The target was a CarD-like/TRCF RNA polymerase-interacting domain from a Clostridium protein.

Target sequence: MLNIGEKIFISDYGAGYVKDIDDEEPSNLECKYVNIYLLLDNMNFMIPINKIENYRVRKILNKVELEVILNTIGSNSDFIEKNWNNRYRSNKIKIQSGNALKMCEVIRDLYYLQKKDMLPPGEVKILERVEGMVASEIMLAFGLNMEQALCKIRSLV

The starting binder was a 64-residue minibinder that met the target with two helices.

Starting sequence: SKEDRQDRAFLVLMASMIEKKAKRLREVLLYKDINDDKNKKEIDRLARDVKAHAMNILGLLKHR

The predicted pose of the binder on its target:
């Protein structure tokens, strides 16, 4: 299903593209793997073809879809859970879904807490991670670098 | 099972790639000028490759 050059988003890893599909001649692995370049961590990520369905992979959104979804970041939060454990669990589920809207909701809510000086250090790391994953998708969709993509996100608040 | 053999082979490959790249990284750090731009780029690439291989191991184990 994945094609060389295809721009994809992998849940928990961010956006990237398929570099090649290969099996190493000297290995005797009995399987092929996909080599994916992931932008957020600047890494060459390998997945055995028979395990690809275990990763939540989708095509990246286009510019129009992303512009609409990014507006969520500047919108008012409906409800922000005050209990840290419940908030962590809820946000983890949203991030792991790989759904762009849900990830932007996490960013929106954590930005609100940061603005109120109520964002604990552990959640700063979560915010940086989810911010980076959304930014990596923006990089591919808009042809921007990471700094420009992050500015695009941060300008919405 | 066939899947178990394939999983083990992939995990061994990732471990072997980590070993190879860590050895090269150590050599660069010991013997090359770390302020030279070419060496900085190689150090960065090697470190990111080791990280990626470790993440591939963890990803396979999570989904077994």
């Amino acid at each position: 299903m994945l094609n060389i050059g295809e721009k994809i988003f992998i849940s928990d890893y961010g956006a990237g593209y398929v570099k090649d599909i290969d099996d190493e001649e000297p290995s005797n692995l009995e399987c092929k793997y996909v080599n994916i370049y992931l932008l957020l961590d600047n890494m060459n990520f390998m997945i055995p073809i028979n395990k690809i369905e275990n990763y939540r992979v989708r095509k990246i959104l286009n510019k129009v879809e992303l512009e609409v979804i990014l507006n969520t970041i500047g919108s008012n939060s409906d409800f922000i859970e005050k209990n840290w454990n419940n908030r962590y669990r809820s946000n983890k589920i949203k991030i792991q879904s790989g759904n762009a809207l849900k990830m932007c909701e996490v960013i929106r809510d954590l930005y609100y807490l940061q603005k109120k000086d109520m964002l604990p250090p552990g959640e700063v790391k979560i915010l940086e991670r989810v911010e980076g994953m959304v930014a990596s998708e923006i990089m591919l969709a808009f042809g921007l670098n990471m700094e420009q993509a992050l500015c695009k996100i941060r300008s919405l608040v | 099972s066939k899947e178990d053999r394939q999983d083990r082979a992939f995990l061994v490959l990732m471990a072997s790639m980590i070993e190879k790249k860590a050895k090269r990284l150590r050599e660069v750090l010991l013997y090359k000028d770390i302020n030279d731009d070419k060496n900085k780029k190689e150090i960065d690439r090697l470190a990111r490759d080791v990280k990626a291989h470790a993440m591939n191991i963890l990803g396979l184990l999570k989904h077994r």

The site lay mainly on the target's β-strands and their neighbouring loops. Target Met43, Phe45, Met46 and Pro48 offered a nonpolar surface, joined by Tyr13, Tyr33 and Tyr55, while the loops carried the charged Asp12, Glu30, Asp41 and Lys51. All structures and effects on binding were computed rather than measured, with each outcome judged from how a predicted interface was rated.

## Candidate 1

The binder received threonine in place of Lys51 and isoleucine in place of Leu60, both on its second helix. Binder Lys51 had formed a salt bridge with target Asp41 and rested against Met43, while Leu60 only grazed target Pro48 and Tyr55.

The modelled interaction was about the same, and the starting design remained the current lead. Thr51 kept the Met43 contact without the salt bridge, Ile60 settled against target Pro48 and Lys51, and binder His63 drew away from target Tyr55. The gains and losses may have been small, or may have cancelled.

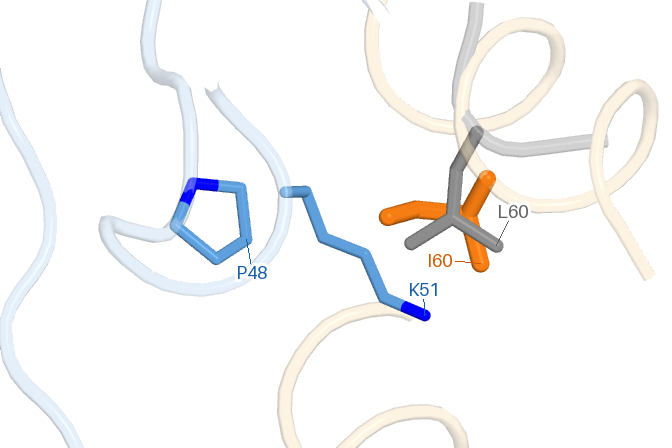
Isoleucine (orange) in place of binder Leu60 (gray), with target Pro48 and Lys51 in blue. The close-ups each come from a single predicted structure, whose polar contacts are dashed; some don't hold up in repeat predictions, and the text doesn't count them.

## Candidate 2

This candidate had threonine in place of Ala47 and serine in place of Asn56, again on the second helix. Ala47 had no lasting target contact. Asn56 had lain against target Phe45 and Met46 and hydrogen-bonded to the Met46 backbone.

The pair was predicted to boost binding and became the current lead. Ser56 kept the hydrogen bond with a shorter side chain, and Thr47 stayed off the target. Binder Met55 now reached target Phe45, Leu60 reached target Lys51, and the Gly59 backbone bonded to target Tyr55, although binder Arg45 lost its bond to the target Asn42 backbone. A smaller residue at 56 plausibly let the helix sit closer, but neither substitution was tested alone.

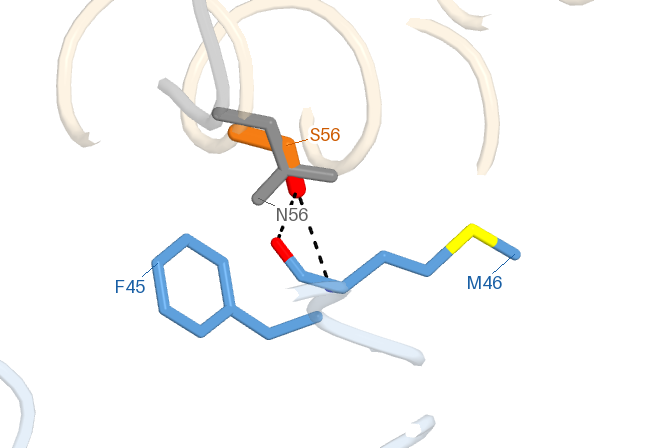
Serine in place of binder Asn56, beside target Phe45 and Met46.

## Candidate 3

The first helix took glutamine in place of Glu3 and asparagine in place of Arg5. Both old residues had made salt bridges, Glu3 with target Lys51 and Arg5 with target Glu30.

Predicted binding held roughly steady, so the current lead stayed. Gln3 only brushed target Lys51, and Asn5 had no consistent partner. These two salt bridges apparently added little, as is common for charge pairs exposed to water.

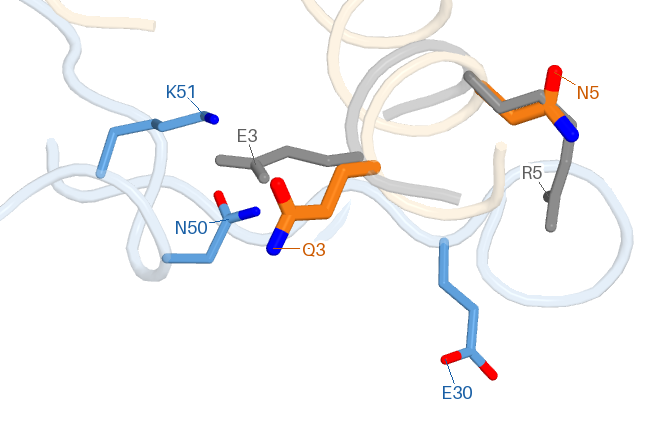
Glutamine in place of binder Glu3 and asparagine in place of Arg5, near target Glu30, Asn50 and Lys51.

## Candidate 4

Glycine went in place of Ala52, and asparagine in place of Ser56. The Ala52 methyl group had touched target Met43, and Ser56 had bonded to the target Met46 backbone.

The modelled interaction got weaker, and the pair was dropped. Gly52 skimmed target Met43, Asn44 and Phase45. Asn56 recovered its earlier packing, but binder Gln6, Leu13 and Met17 lost their respective contacts with target Asn50, Tyr33 and Met46. The larger residue at 56 may have propped the first helix away from the site, though the glycine's share could not be separated.

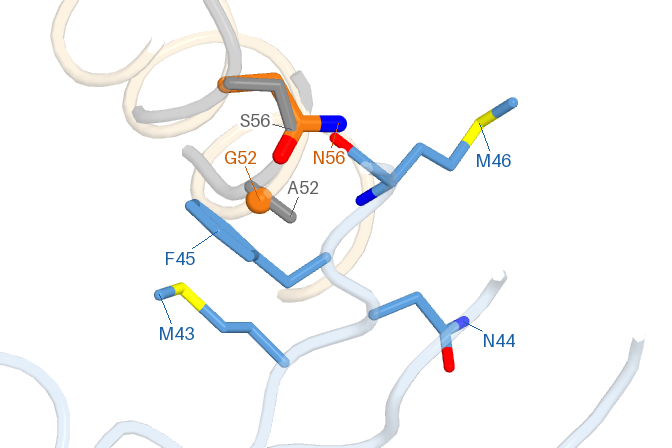
Asparagine in place of binder Ser56 and glycine in place of Ala52, along target Met43 to Met46.

## Candidate 5

The substitutions were aspartate in place of Glu3 and tyrosine in place of Arg48. Glu3 had paired with target Lys51. Arg48, on the second helix, had hydrogen-bonded to the target Asp41 backbone and leaned on Asn42.

Together they were predicted to diminish binding greatly, and neither was kept. The binder could not be placed reliably, leaving no new contacts to read. Since position 3 had tolerated glutamine, suspicion fell more on Tyr48, whose rigid ring would struggle to copy arginine's reach and hydrogen bonding.

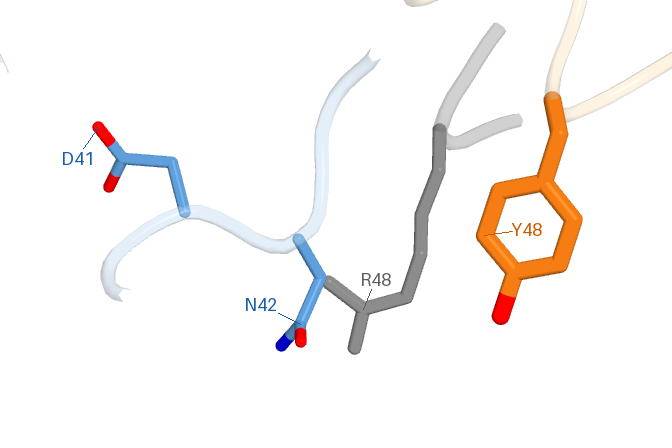
Tyrosine in place of binder Arg48, with target Asp41 and Asn42.

## Candidate 6

Arginine was put in place of both Phe10 and His63. From the first helix, Phe10 had nestled among target Tyr33, Met46 and Pro48. His63, at the end of the second, had hydrogen-bonded with target Asn54 and lain against it and Tyr55.

The modelled interaction became far weaker, and the current lead stood. No dependable binding arrangement emerged. Burying a charge in the largely nonpolar patch around Phe10 would probably be costly, and losing the histidine's contacts could have added to that.

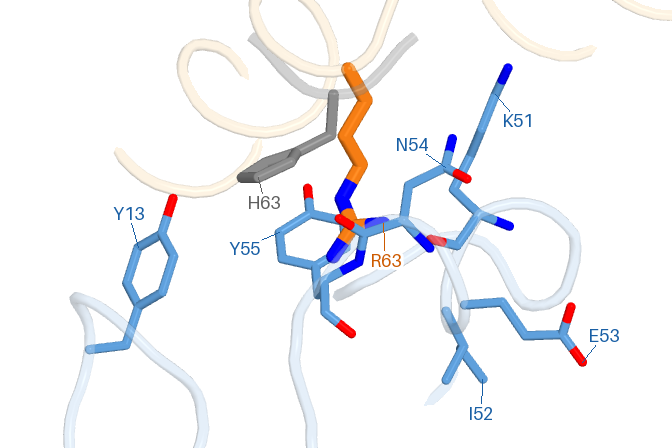
Arginine in place of binder His63, overlaid on the current lead's pose near target Tyr13, Asn54 and Tyr55.

## Candidate 7

This candidate carried glutamate in place of Asp7 and valine in place of Phe10. Asp7 had formed a salt bridge with target Lys51, about one helical turn from where Phe10 met target Tyr33, Met46 and Pro48.

Predicted binding fell sharply, and the candidate was set aside. The binder's position was uncertain. Valine is nonpolar but probably too short to span the patch that the ring had covered. Glutamate preserved the charge, though its extra length may have misaligned the salt bridge.

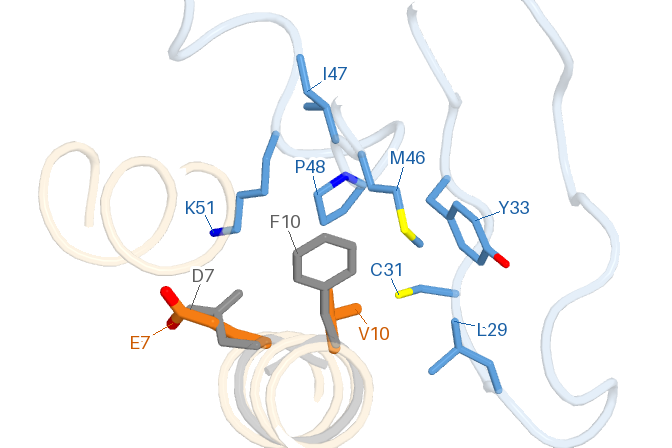
Valine in place of binder Phe10 and glutamate in place of Asp7, with target Tyr33, Met46, Pro48 and Lys51.

## Candidate 8

Arginine in place of Phe10 was combined with glutamate in place of Lys62. Phe10 had covered target Tyr33, Met46 and Pro48, and Lys62 had paired with target Asp12.

The result was a much weaker modelled interaction, and neither substitution advanced. No trustworthy pose was found. Arginine again seemed ill suited to the nonpolar patch, and Glu62 would have set a negative charge near another on target Asp12.

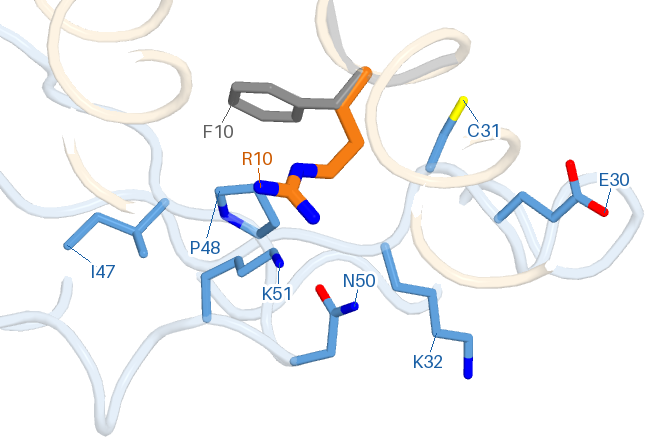
Arginine in place of binder Phe10, overlaid on the current lead's pose near target Cys31, Ile47 and Pro48.

## Candidate 9

The binder took phenylalanine in place of Met17 and alanine in place of Lys51. Met17, on the first helix, had touched target Met46, and binder Lys51 had formed its salt bridge with target Asp41.

The modelled interaction got stronger, and both substitutions joined the current lead. Phe17 lay against target Met46, Ala51 met target Met43, and binder Ser56 gained contact with target Phe45. Aromatic rings often pair well with methionine, and alanine favors a helix while offering a small nonpolar surface. Either effect could have outweighed the lost salt bridge.

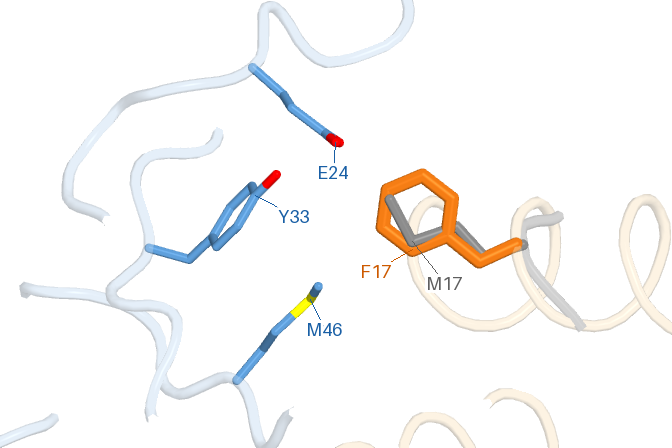
Phenylalanine in place of binder Met17, with target Glu24, Tyr33 and Met46.

## Candidate 10

Near the binder's two ends, tryptophan went in place of Glu3 and glutamate in place of Arg64. Glu3 had paired with target Lys51, while the terminal Arg64 only brushed target Lys51 and Asn54.

This was predicted to diminish binding severely, so the current lead was retained. Neither new residue held a target contact. The backbones of binder Gly59 and Leu60 lost their hydrogen bonds to target Tyr55, while binder Arg45 gained bonds to target Asn42. That suggested a shift of the second helix, but the contacts did not explain its cause.

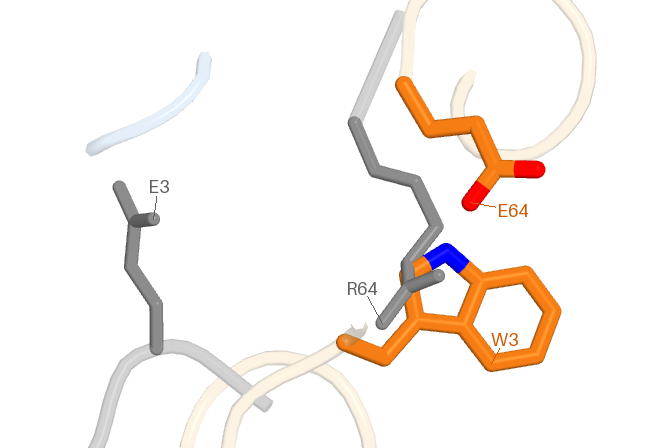
Tryptophan in place of binder Glu3 and glutamate in place of Arg64, with the earlier binder overlaid on the new pose.

## Candidate 11

The first helix received alanine in place of Asp7 and tyrosine in place of Leu13. Asp7 had made its salt bridge with target Lys51, and Leu13 had rested on target Pro26 and Tyr33.

The modelled interaction weakened greatly, and the pair was discarded. With no reliable pose, the cause could only be inferred. Alanine could not pair with the lysine, and tyrosine may have been too bulky for the leucine's space.

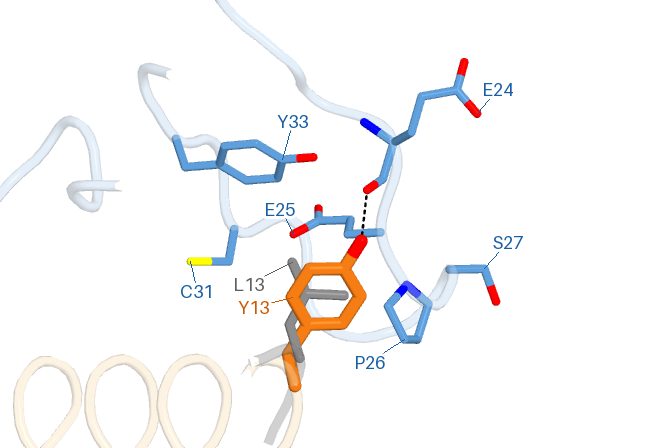
Tyrosine in place of binder Leu13, near target Pro26, Cys31 and Tyr33.

## Candidate 12

Here the binder had asparagine in place of Asp7 and tyrosine in place of Phe17. Their predecessors had engaged target Lys51 and Met46, respectively.

A large drop in predicted binding left the current lead unchanged. Tyr17 still lay on target Met46, but Asn7 scarcely reached target Lys51. Because asparagine is close to aspartate in shape, the lost charge was a likely cause, although a penalty from the new tyrosine hydroxyl could not be excluded.

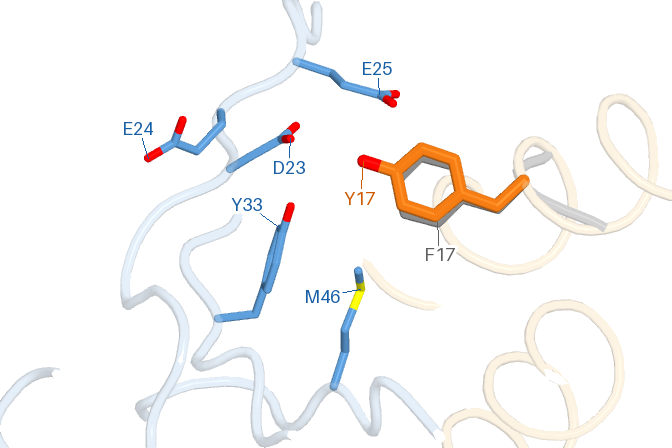
Tyrosine in place of binder Phe17, with target Glu24, Tyr33 and Met46.

## Candidate 13

The second helix took asparagine in place of Ser56 and alanine in place of Gly59. Ser56 had touched target Phe45 and Met46 and bonded to the Met46 backbone. The Gly59 backbone had bonded to target Tyr55.

The modelled interaction got far weaker, and neither was carried forward. Asn56 made the same contacts as serine, while Ala59 pressed on Tyr55 without the hydrogen bond. Binder Phe10, Ala51 and Leu60 lost touch with target Tyr33, Met43 and Pro48, respectively. Such scattered losses suggested that added bulk had wedged the surfaces apart.

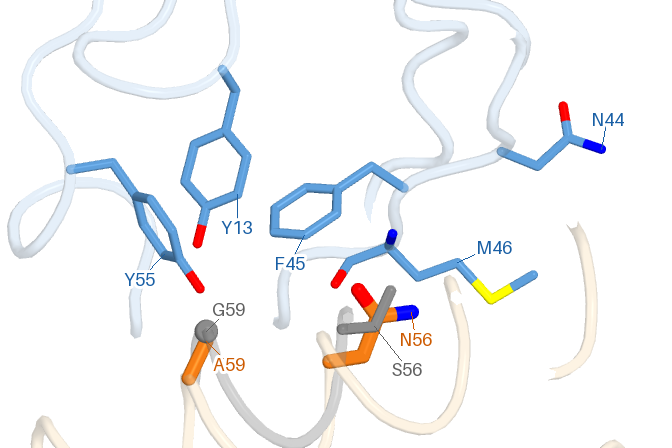
Asparagine in place of binder Ser56 and alanine in place of Gly59, with target Phe45, Met46 and Tyr55.

## Candidate 14

Valine in place of Phe10 came with leucine in place of Lys62. In the current lead, Phe10 had contacted target Cys31, Tyr33, Met46 and Pro48, and Lys62 had paired with target Asp12.

The pair was predicted to diminish binding steeply and was not kept. The binder found no well-defined placement. Valine presumably left much of the ring's patch uncovered, and leucine could not replace the salt bridge.

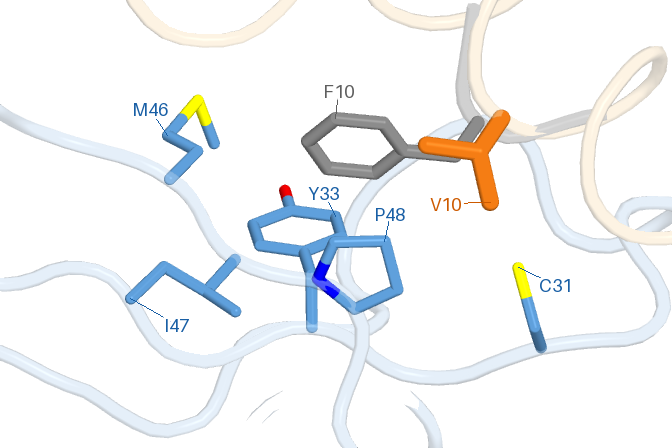
Valine in place of binder Phe10, among target Cys31, Tyr33, Met46 and Pro48.

## Candidate 15

This candidate had lysine in place of Leu13 and proline in place of Gly59. Leu13 had lain against target Pro26 and Tyr33, and Gly59 had hydrogen-bonded through its backbone to target Tyr55.

The modelled interaction was much weaker, so the current lead held. Lys13 kept only Tyr33, and Pro59 touched target Asn54 and Tyr55. Binder Arg45 and Ser56 gained hydrogen bonds to target Asn42 and Tyr55, but Ala51 and Ser56 lost their packing along target Met43, Phe45 and Met46. Proline may have distorted the second helix, while lysine probably matched the leucine's nonpolar site poorly.

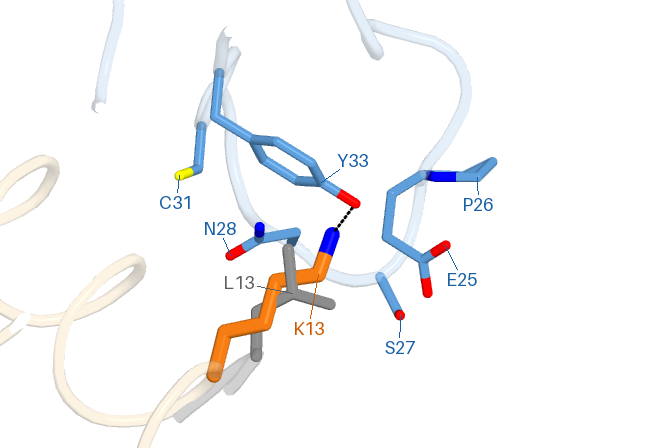
Lysine in place of binder Leu13, near target Pro26, Cys31 and Tyr33.

## Candidate 16

Glutamine went in place of Met14 on the first helix, and glycine in place of Ala52 on the second. Met14 had contacted target Met46, and Ala52 target Met43.

These substitutions were predicted to boost binding, and the candidate became the current lead. Gln14 still rested on Met46, while Gly52 only grazed target Met43 and Asn44. Binder Ala9 gained target Cys31, and Ser56 lost target Phe45. The contacts did not clearly explain the gain. Gly52 had also appeared in candidate 4, so the loss there more likely reflected Asn56, though the surrounding sequence differed.

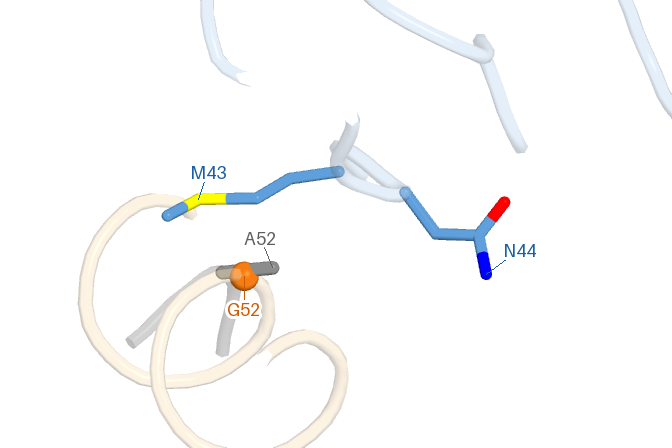
Glycine in place of binder Ala52, beside target Met43 and Asn44.

## Candidate 17

The binder received methionine in place of Phe10 and isoleucine in place of Ser56. Phe10 had sat among target Tyr33, Met46 and Pro48, and Ser56 had touched Met46 and bonded to its backbone.

The modelled interaction became far weaker, and both were dropped. No pose was secure enough to inspect. Flexible methionine may have been a poor stand-in for a flat ring, and isoleucine added bulk while removing the hydroxyl available for hydrogen bonding.

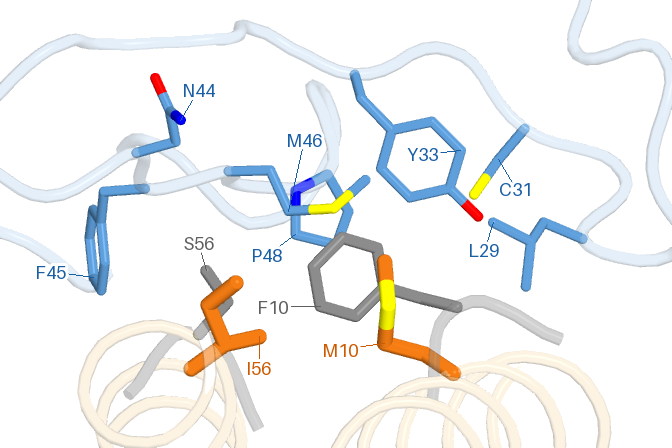
Methionine in place of binder Phe10 and isoleucine in place of Ser56, with target Tyr33, Phe45, Met46 and Pro48.

## The resulting design

Candidate 16 ranked highest, with a far stronger modelled interaction than the starting design. It carried Thr47 and Ser56 from candidate 2, Phe17 and Ala51 from candidate 9, and its own Gln14 and Gly52.

Final sequence: SKEDRQDRAFLVLQASFIEKKAKRLREVLLYKDINDDKNKKEIDRLTRDVAGHAMSILGLLKHR

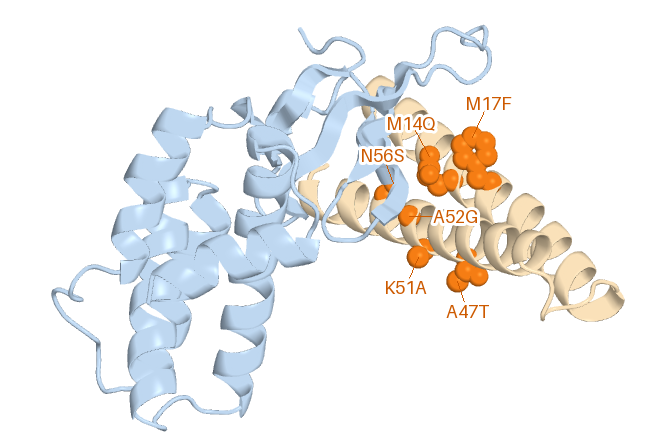
The whole complex, with the target pale blue, the binder pale orange and side chains that differ from the start as orange spheres.

## What the predictions favored

On the binder's first helix, the predictions favored phenylalanine at 10 against target Tyr33, Met46 and Pro48, leucine at 13 beside target Tyr33, and aspartate at 7 facing target Lys51. Gln14 and Phe17 added cover over target Met46.

On the second helix, they favored small residues along the target surface: serine at 56 to bond with the target Met46 backbone and glycine at 59 beside target Tyr55, with Ala51 and Gly52 also accommodated. Binder Met55 and Leu60 supplied nonpolar packing, while Arg48, Lys62 and His63 made polar contacts with target Asp41, Asp12 and Asn54, respectively. The salt bridges from binder positions 3, 5 and 51 appeared dispensable.

Because substitutions always came in pairs, these single-position preferences remained inferences. The predictions argued against replacing binder Phe10 or Asp7, enlarging 56 or 59, putting a charge or a larger ring at 13, combining Trp3 with Glu64, or giving up the polar contacts at 48, 62 and 63.